The starting design is a 70-residue minibinder that lays two helices against its target, a TNase-like domain-containing protein from unclassified Caudoviricetes.

Target sequence: MSISLYNYKINVIRVIDGDTIYAEIDLGFNIRIKDYIRFDGVDTPETRGSTATDLGQWAKMYTSLWLRGLEGQFDELKTLNLDEAWSKVPRSDTGPWLTNLYLDSKSYNDREKYGRILGYIYRNEALSLNTRLLQEGLKK

Starting binder: LVEKLKAKFKFVRNLIMGAKKDKKKQKYLLRVMKQLFKKQKKPLAKTKEGRKAWKEFKKFYKKTKKEAYS

The predicted pose of the binder on its target:
């Protein structure tokens, strides 16, 4: 577990891409904000537009599974075509999500000019989702 | 306590400054920062150091608000 002054409990609202989620961030004192979180050090392929690839869809699926504690299913799902694999995964905006998720936020002076938050997503494990995506080869 | 609060204020400030193209989001985040510092008054009032810190958070909010609207 990283000890950081920028560590916040989060609740997932929706998975956007393999490296981006929309989440509720707990600032404490019963104060919460909702914003996009970009995973630092990871650049998963696009899922939309002219540059979209199947690898982007697989990355989004891994992130969707990991945030539910279901990433163990990923190797088997990869043996299927994308449409069939997706039929076995909950929708990107539907729970249940893990309740032990934390953001280790990077200083907000990065290339994110839209007010997106950049950081690392953890659960009760040493390795972040950021690292797990890289280990799975789900990057550009 | 005080160091974690400083980090939260910096976190929210960075979001406010990153949202200059979105006035609605800036106003929302400024309200969040205002709530954060106001809710610290009672917890921090228990010590001399805490009362000093609260005044600094209030100044930080006012400076952030001025910068956001400039």

All structures and binding effects here are model predictions, so experiments might show something different.

On the binder's first helix, Phe11 sits among the target's Tyr8, Leu27, Ser105 and Ile117. From the second helix, Val32 and Leu36 cover the target's Phe29, Ile31 and Ile33, while Lys25 forms a salt bridge with target Asp35. Each mutant is made from the best binder so far, the current lead, and compared with it.

## Mutant 1

Q: Is Phe11Tyr+Leu29Ile a gain-of-affinity pair?

A: No, it is predicted to reduce affinity. Phe11 gains a hydroxyl in largely nonpolar surroundings, and Leu29, which only grazes target Ile33, branches closer to the backbone. The mutant cannot be placed reliably, so contacts cannot tell us which mutation is responsible.

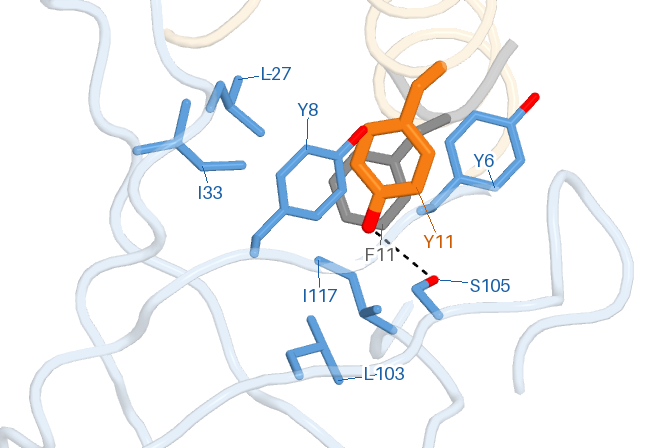
Phe11Tyr, with the old side chain gray, the new one orange, and target residues including Tyr8, Leu27 and Ile117 blue. Dashes in these pictures mark polar contacts in a single prediction; only those that persist from model to model count as bonds in the text.

## Mutant 2

Q: Would Leu15Ile hurt the binder's grip on the target?

A: No, predicted binding holds about steady. On the first helix, isoleucine keeps leucine's contact with target Ile117 and adds target Tyr108, while binder Leu1 meets target Phe29. Either isomer seems to suit this hydrophobic spot, and the starting design remains the lead.

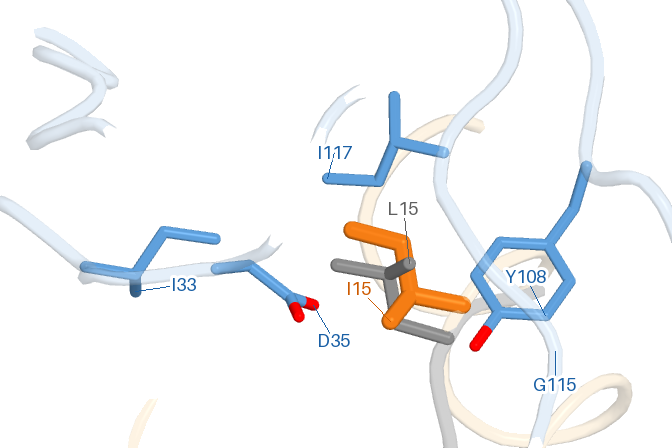
Leu15Ile beside target Tyr108 and Ile117.

## Mutant 3

Q: Does Leu36Val leave the target bound more firmly than the current lead does?

A: No, less firmly, by prediction. Leu36 rests against target Phe29 and Ile31. Valine is a carbon shorter and may not reach them, though there is no dependable pose to confirm this.

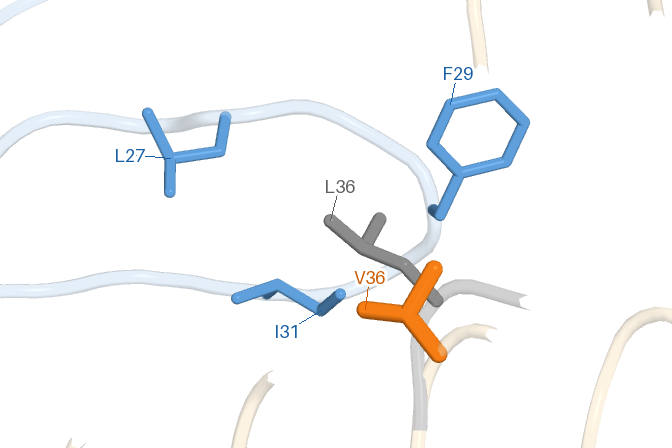
Leu36Val with target Leu27, Phe29 and Ile31.

## Mutant 4

Q: Would Gln40Thr tighten or loosen the grip?

A: Tighten it, by a large predicted margin, and this becomes the current lead. Both side chains lie against target Phe29, but the contacts around them grow: binder Lys39 and Pro43 now meet that ring, and binder Gln35 reaches target Ile31. The compact threonine may let the second helix settle more snugly.

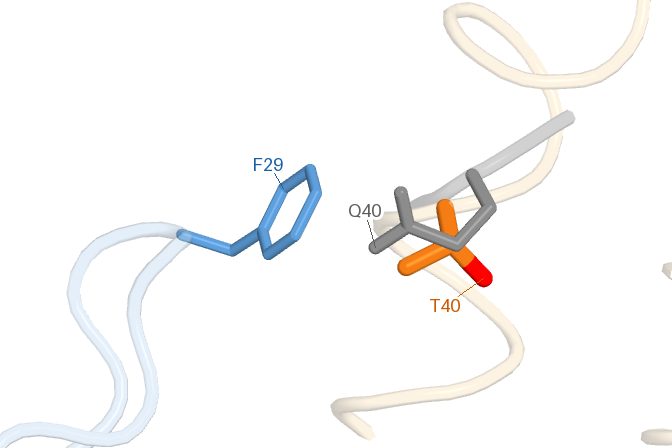
Gln40Thr next to target Phe29.

## Mutant 5

Q: Were the binder to carry Phe11Ala+Tyr28Gln, how would it fare against the current lead?

A: Likely far worse. In the lead, Phe11 contacts target Tyr8, Leu27 and Ile117, and Tyr28 on the second helix leans on target Ile33. Removing both rings plausibly costs buried surface, but no trustworthy pose emerges, and the two effects cannot be separated here.

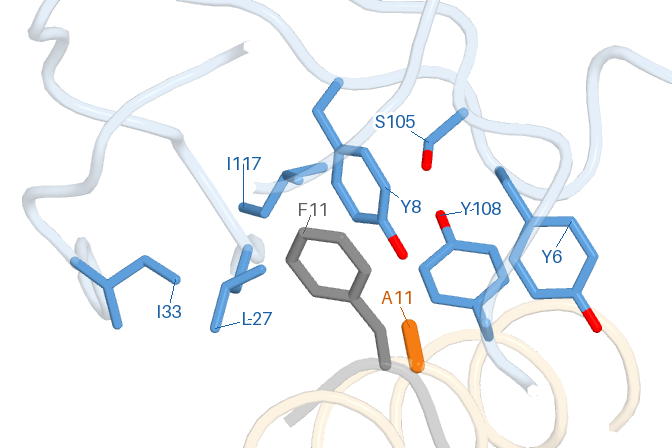
Phe11Ala among target Tyr8, Leu27 and Ile117.

## Mutant 6

Q: Does Lys8Gln+Phe11Tyr bring a gain in affinity?

A: No, computed affinity falls. Gln8 keeps lysine's hydrogen bond to the target's Leu27 backbone and adds one to target Tyr8, but stops packing against that leucine. Tyr11 hydrogen-bonds to target Ser105 and loses target Ile117. Binder Lys39 also loses its bond to the target's Phe29 backbone. New hydrogen bonds apparently need not repay lost contacts, though neither mutation can be blamed alone.

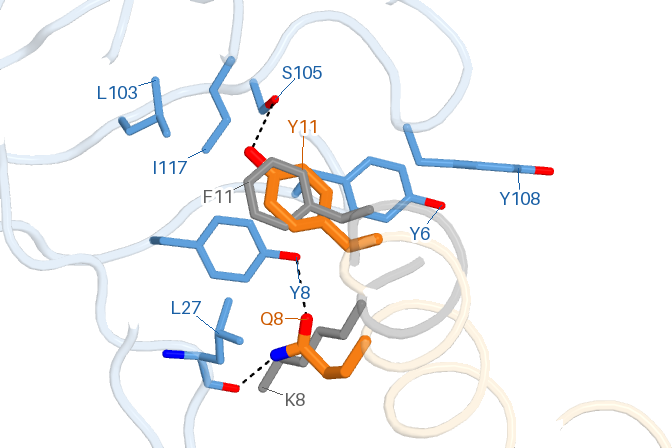
Lys8Gln+Phe11Tyr with target Tyr8, Leu27, Ser105 and Ile117.

## Mutant 7

Q: Would Lys4Leu weaken the binder's hold?

A: No, it is predicted to improve it, and it joins Gln40Thr in the lead. Near the start of the first helix, lysine hardly reaches target Leu5, whereas leucine packs against it, a natural hydrophobic pairing. Binder Ala7 and Lys10 also gain hydrogen bonds to target Asn109. These gains seem to outweigh some lost contacts, including binder Pro43 with target Phe29.

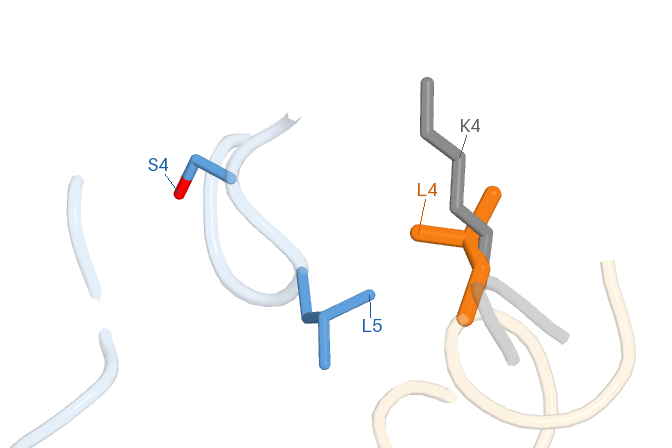
Lys4Leu beside target Ser4 and Leu5.

## Mutant 8

Q: What do you think: is the target held more firmly with Asn14Ser?

A: No, about as firmly in the prediction, so the lead keeps Asn14. This first-helix residue contacts target Tyr108 and Tyr114 and hydrogen-bonds to the former's backbone. Serine retains only the Tyr108 packing, while binder Lys8 regains packing with target Leu27. The asparagine's hydrogen bond appears dispensable.

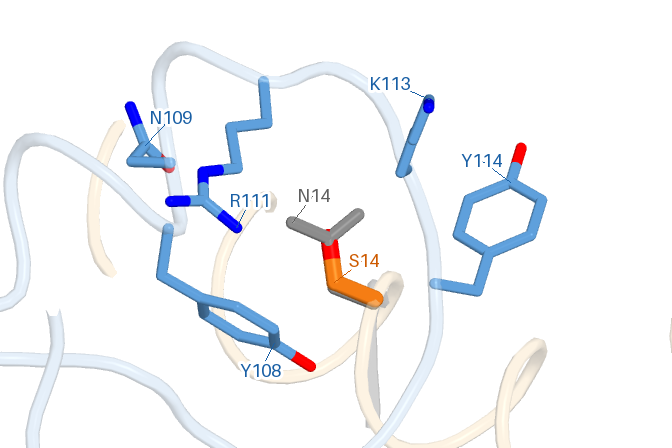
Asn14Ser near target Tyr108, Asn109 and Tyr114.

## Mutant 9

Q: How would a binder carrying Leu36Trp compare with the current lead?

A: Likely far worse, and it finds no convincing position on the target. The bulky indole may crowd target Phe29 and Ile31, where leucine fits. Since valine also loses ground, this site seems to select for size and shape as well as hydrophobicity.

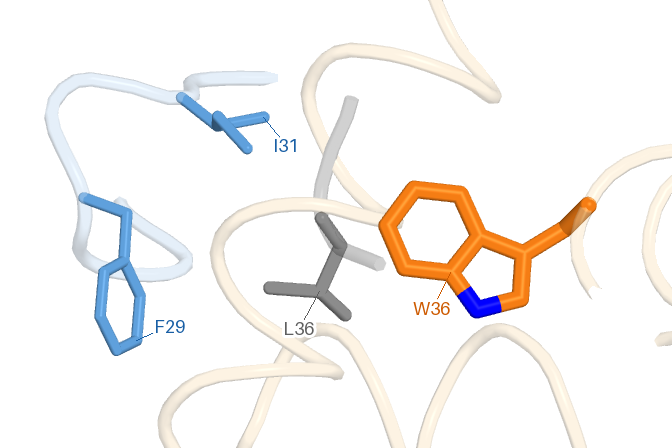
Leu36Trp laid onto the earlier design's pose, with target Phe29 and Ile31.

## Mutant 10

Q: Is Leu15Pro+Ala19Ser an affinity-raising combination?

A: No, predicted affinity drops sharply, and the pose is uncertain. Leu15 contacts target Tyr108 and Ile117, and its backbone hydrogen-bonds to that tyrosine, while Ala19, in a loop, has no consistent partner. Proline lacks the amide hydrogen a helix needs, making it the likelier cause, but it is not tested alone.

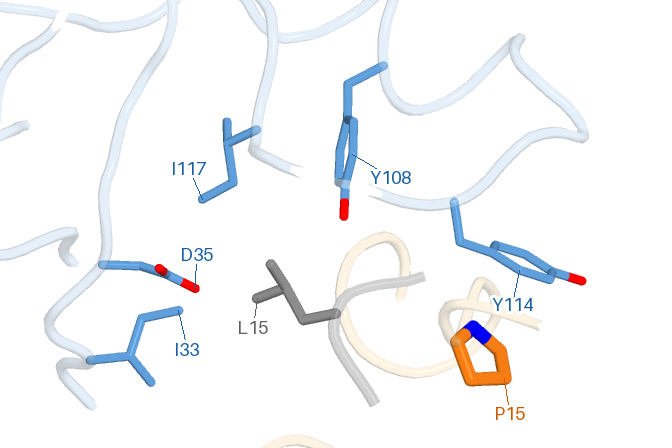
Leu15Pro laid onto the earlier design's pose, near target Tyr108 and Ile117.

## Mutant 11

Q: Would Lys8Ala+Tyr28Lys hurt the grip?

A: Yes, it is expected to weaken binding. Ala8 gives up lysine's packing against target Tyr8 and its hydrogen bond to the target's Leu27 backbone. Lys28 loses the bond that tyrosine makes to the target's Arg32 backbone. Each helix sheds an attachment, and either loss could matter.

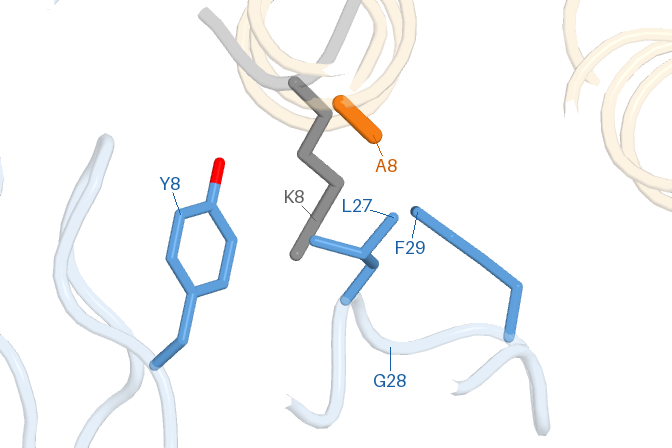
Lys8Ala with target Tyr8, Leu27 and Phe29.

## Mutant 12

Q: Does Phe11Ala on its own leave the target more firmly bound?

A: No, far less firmly, as modelled. The lead's ring touches target Tyr8, Leu27, Ser105, Tyr108 and Ile117, whereas alanine merely brushes target Tyr8. The hydrogen bonds to target Asn109 disappear too, suggesting that the ring both fills a pocket and positions the first helix.

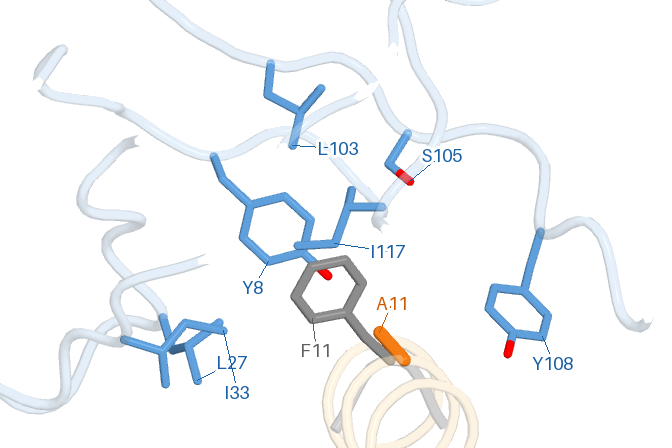
Phe11Ala surrounded by target Tyr8, Leu27, Ser105, Tyr108 and Ile117.

## Mutant 13

Q: Would Phe11Gln tighten or loosen the hold?

A: Loosen it greatly, the prediction says. Glutamine only skims target Tyr8, Ser105 and Ile117, and the binder's hydrogen bonds to target Asn109 and Tyr114 are lost. Though longer than alanine, a flexible polar side chain seems no substitute for a broad nonpolar ring.

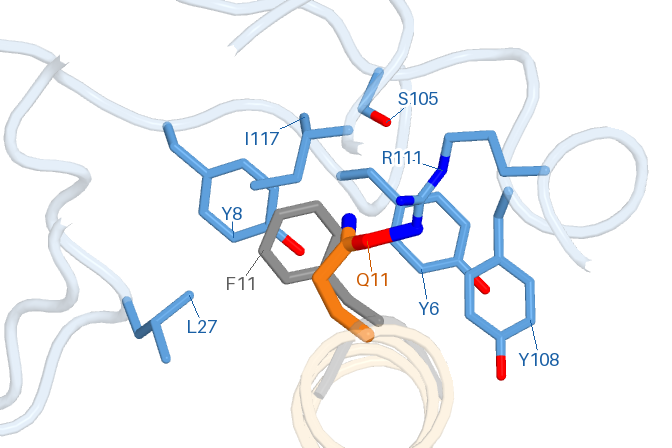
Phe11Gln among target Tyr8, Leu27, Ser105 and Ile117.

## Mutant 14

Q: Were the binder to carry Arg13Leu, how would it fare?

A: Likely worse than the current lead. From the first helix, Arg13 hydrogen-bonds to target Tyr114. Leucine cannot make that bond and finds no lasting contact, and binder Glu3 slips off target Leu5. Reach and a polar tip seem useful here.

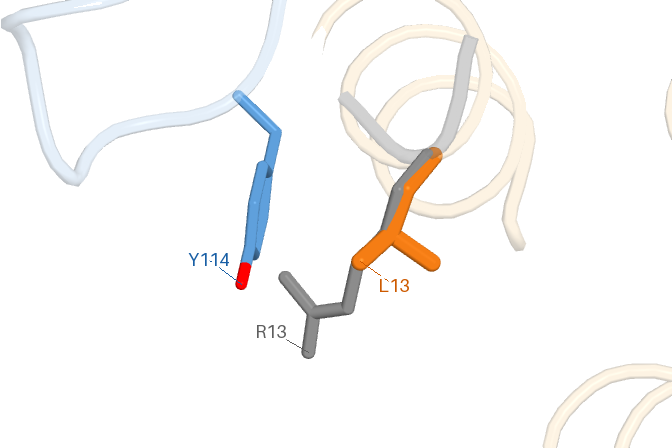
Arg13Leu beside target Tyr114.

## Mutant 15

Q: Is Ala7Leu a gain-of-affinity mutation?

A: No, it lowers predicted affinity. Leucine still contacts target Leu5 and Tyr6, but the hydrogen bonds from binder positions 7 and 10 to target Asn109 vanish, and binder Phe11 loses target Tyr108. The extra bulk may prop the first helix away from the surface.

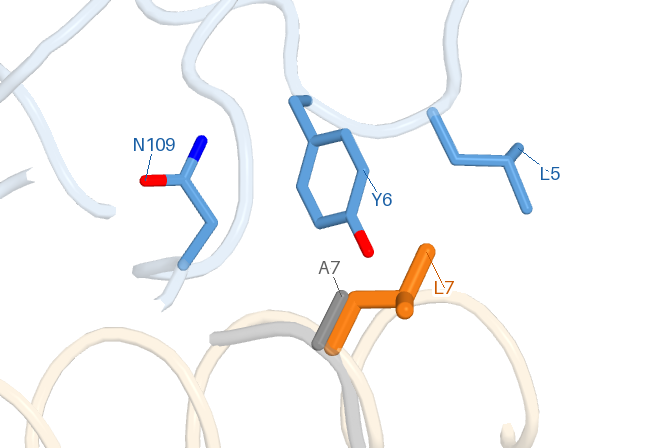
Ala7Leu with target Leu5, Tyr6 and Asn109.

## Mutant 16

Q: Would Gly18Leu hurt the binder's grip?

A: Yes, modelled binding weakens. Late in the first helix, glycine lies just within reach of target Tyr114 and Gly115. Leucine packs against the latter, but binder Glu3, Ala7 and Lys8 lose contacts with target Leu5, Asn109 and Tyr8, respectively. Filling space at one end may shift the rest of the helix.

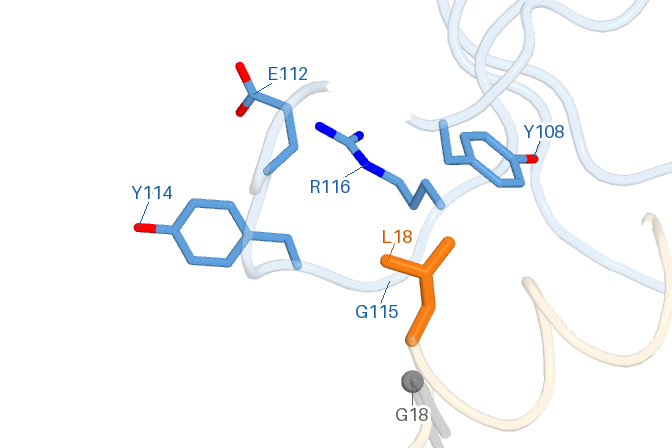
Gly18Leu near target Tyr114 and Gly115.

## Mutant 17

Q: I'm curious whether Val12Leu+Leu15Ile leaves the target bound more firmly than the current lead does. What would you say?

A: Yes, more firmly by prediction, and both mutations enter the lead. Leu12 settles against target Leu27, which valine scarcely reaches. Ile15 preserves the contacts with target Tyr108 and Ile117, and binder Phe11 adds target Leu103. Leu15Ile makes little difference in the starting design, which points toward the longer side chain at position 12, although Val12Leu is not tested alone.

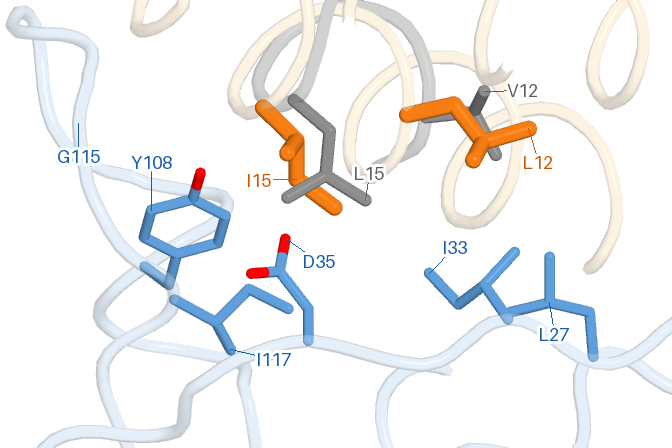
Val12Leu+Leu15Ile with target Leu27, Tyr108 and Ile117.

## Mutant 18

Q: Would Phe9Leu tighten or loosen the grip?

A: Loosen it, according to the prediction. Neither side chain at this first-helix position keeps in touch with the target, although binder Lys10 loses its hydrogen bond to the target's Asn109 backbone. Direct contacts do not explain the result; perhaps the ring supports the binder's own fold.

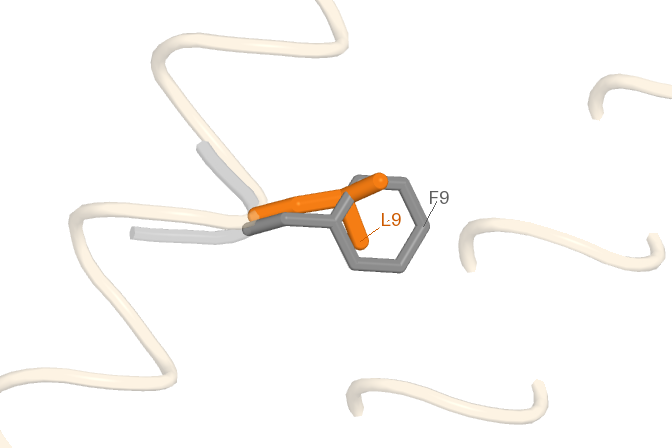
Phe9Leu, with no target residue close enough to be drawn.

## Mutant 19

Q: With Arg13Asp, how would the binder fare relative to the current lead?

A: Likely far worse. Aspartate loses arginine's hydrogen bond to target Tyr114, and the binder's bonds to target Asn109 go too, as does binder Lys8's packing against target Tyr8. Leucine also forfeits the Tyr114 bond, so the larger penalty may reflect the reversed charge or aspartate's poor fit in helices.

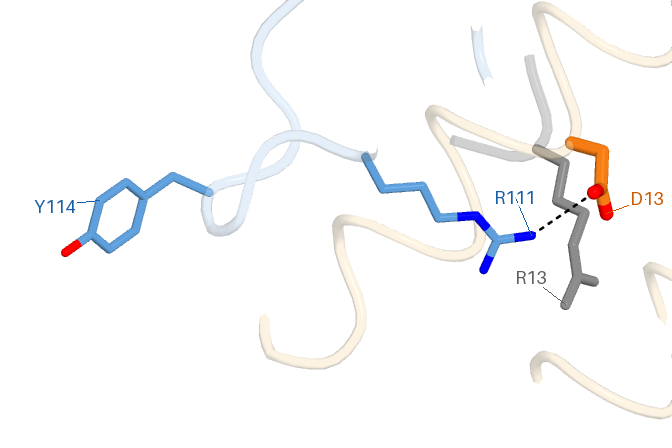
Arg13Asp near target Arg111 and Tyr114.

## The overall best design

The best design carries Lys4Leu+Val12Leu+Leu15Ile+Gln40Thr. It is predicted to bind far better than the start, with a confidently modelled interface.

Final binder: LVELLKAKFKFLRNIIMGAKKDKKKQKYLLRVMKQLFKKTKKPLAKTKEGRKAWKEFKKFYKKTKKEAYS

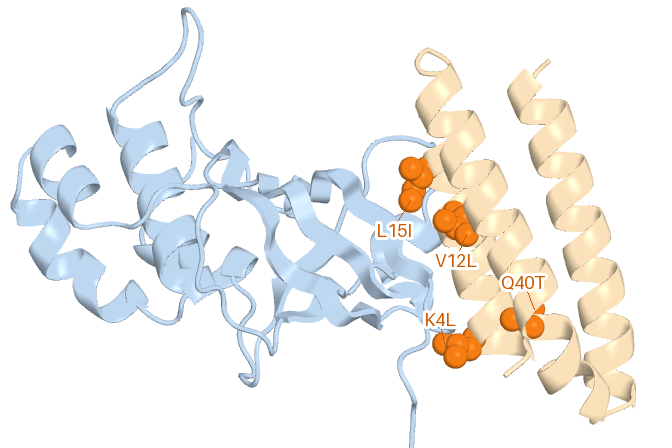
The whole final complex, with the target pale blue, the binder pale orange, and side chains that differ from the start as orange spheres.

## What this target wants

The predictions favor a first helix anchored by phenylalanine at position 11, among target Tyr8, Leu27, Leu103, Ser105, Tyr108 and Ile117. Around it they favor aliphatic side chains: leucine at 4 against target Leu5, probably leucine at 12 against target Leu27, and leucine or isoleucine at 15. Arg13 supplies a hydrogen bond to target Tyr114, and Lys8 and Phe9 look worth keeping, though Lys8 is changed only alongside other mutations. On the second helix, they favor leucine at 36 and threonine at 40, covering the target's Phe29 and Ile31 patch.

They argue against small or polar residues at 11, leucine's bulk at 7 or 18, a smaller or much larger side chain at 36, aspartate or leucine at 13, and probably proline at 15. Added hydrophobic surface appears to help where it closes a gap while leaving the neighboring hydrogen bonds in place.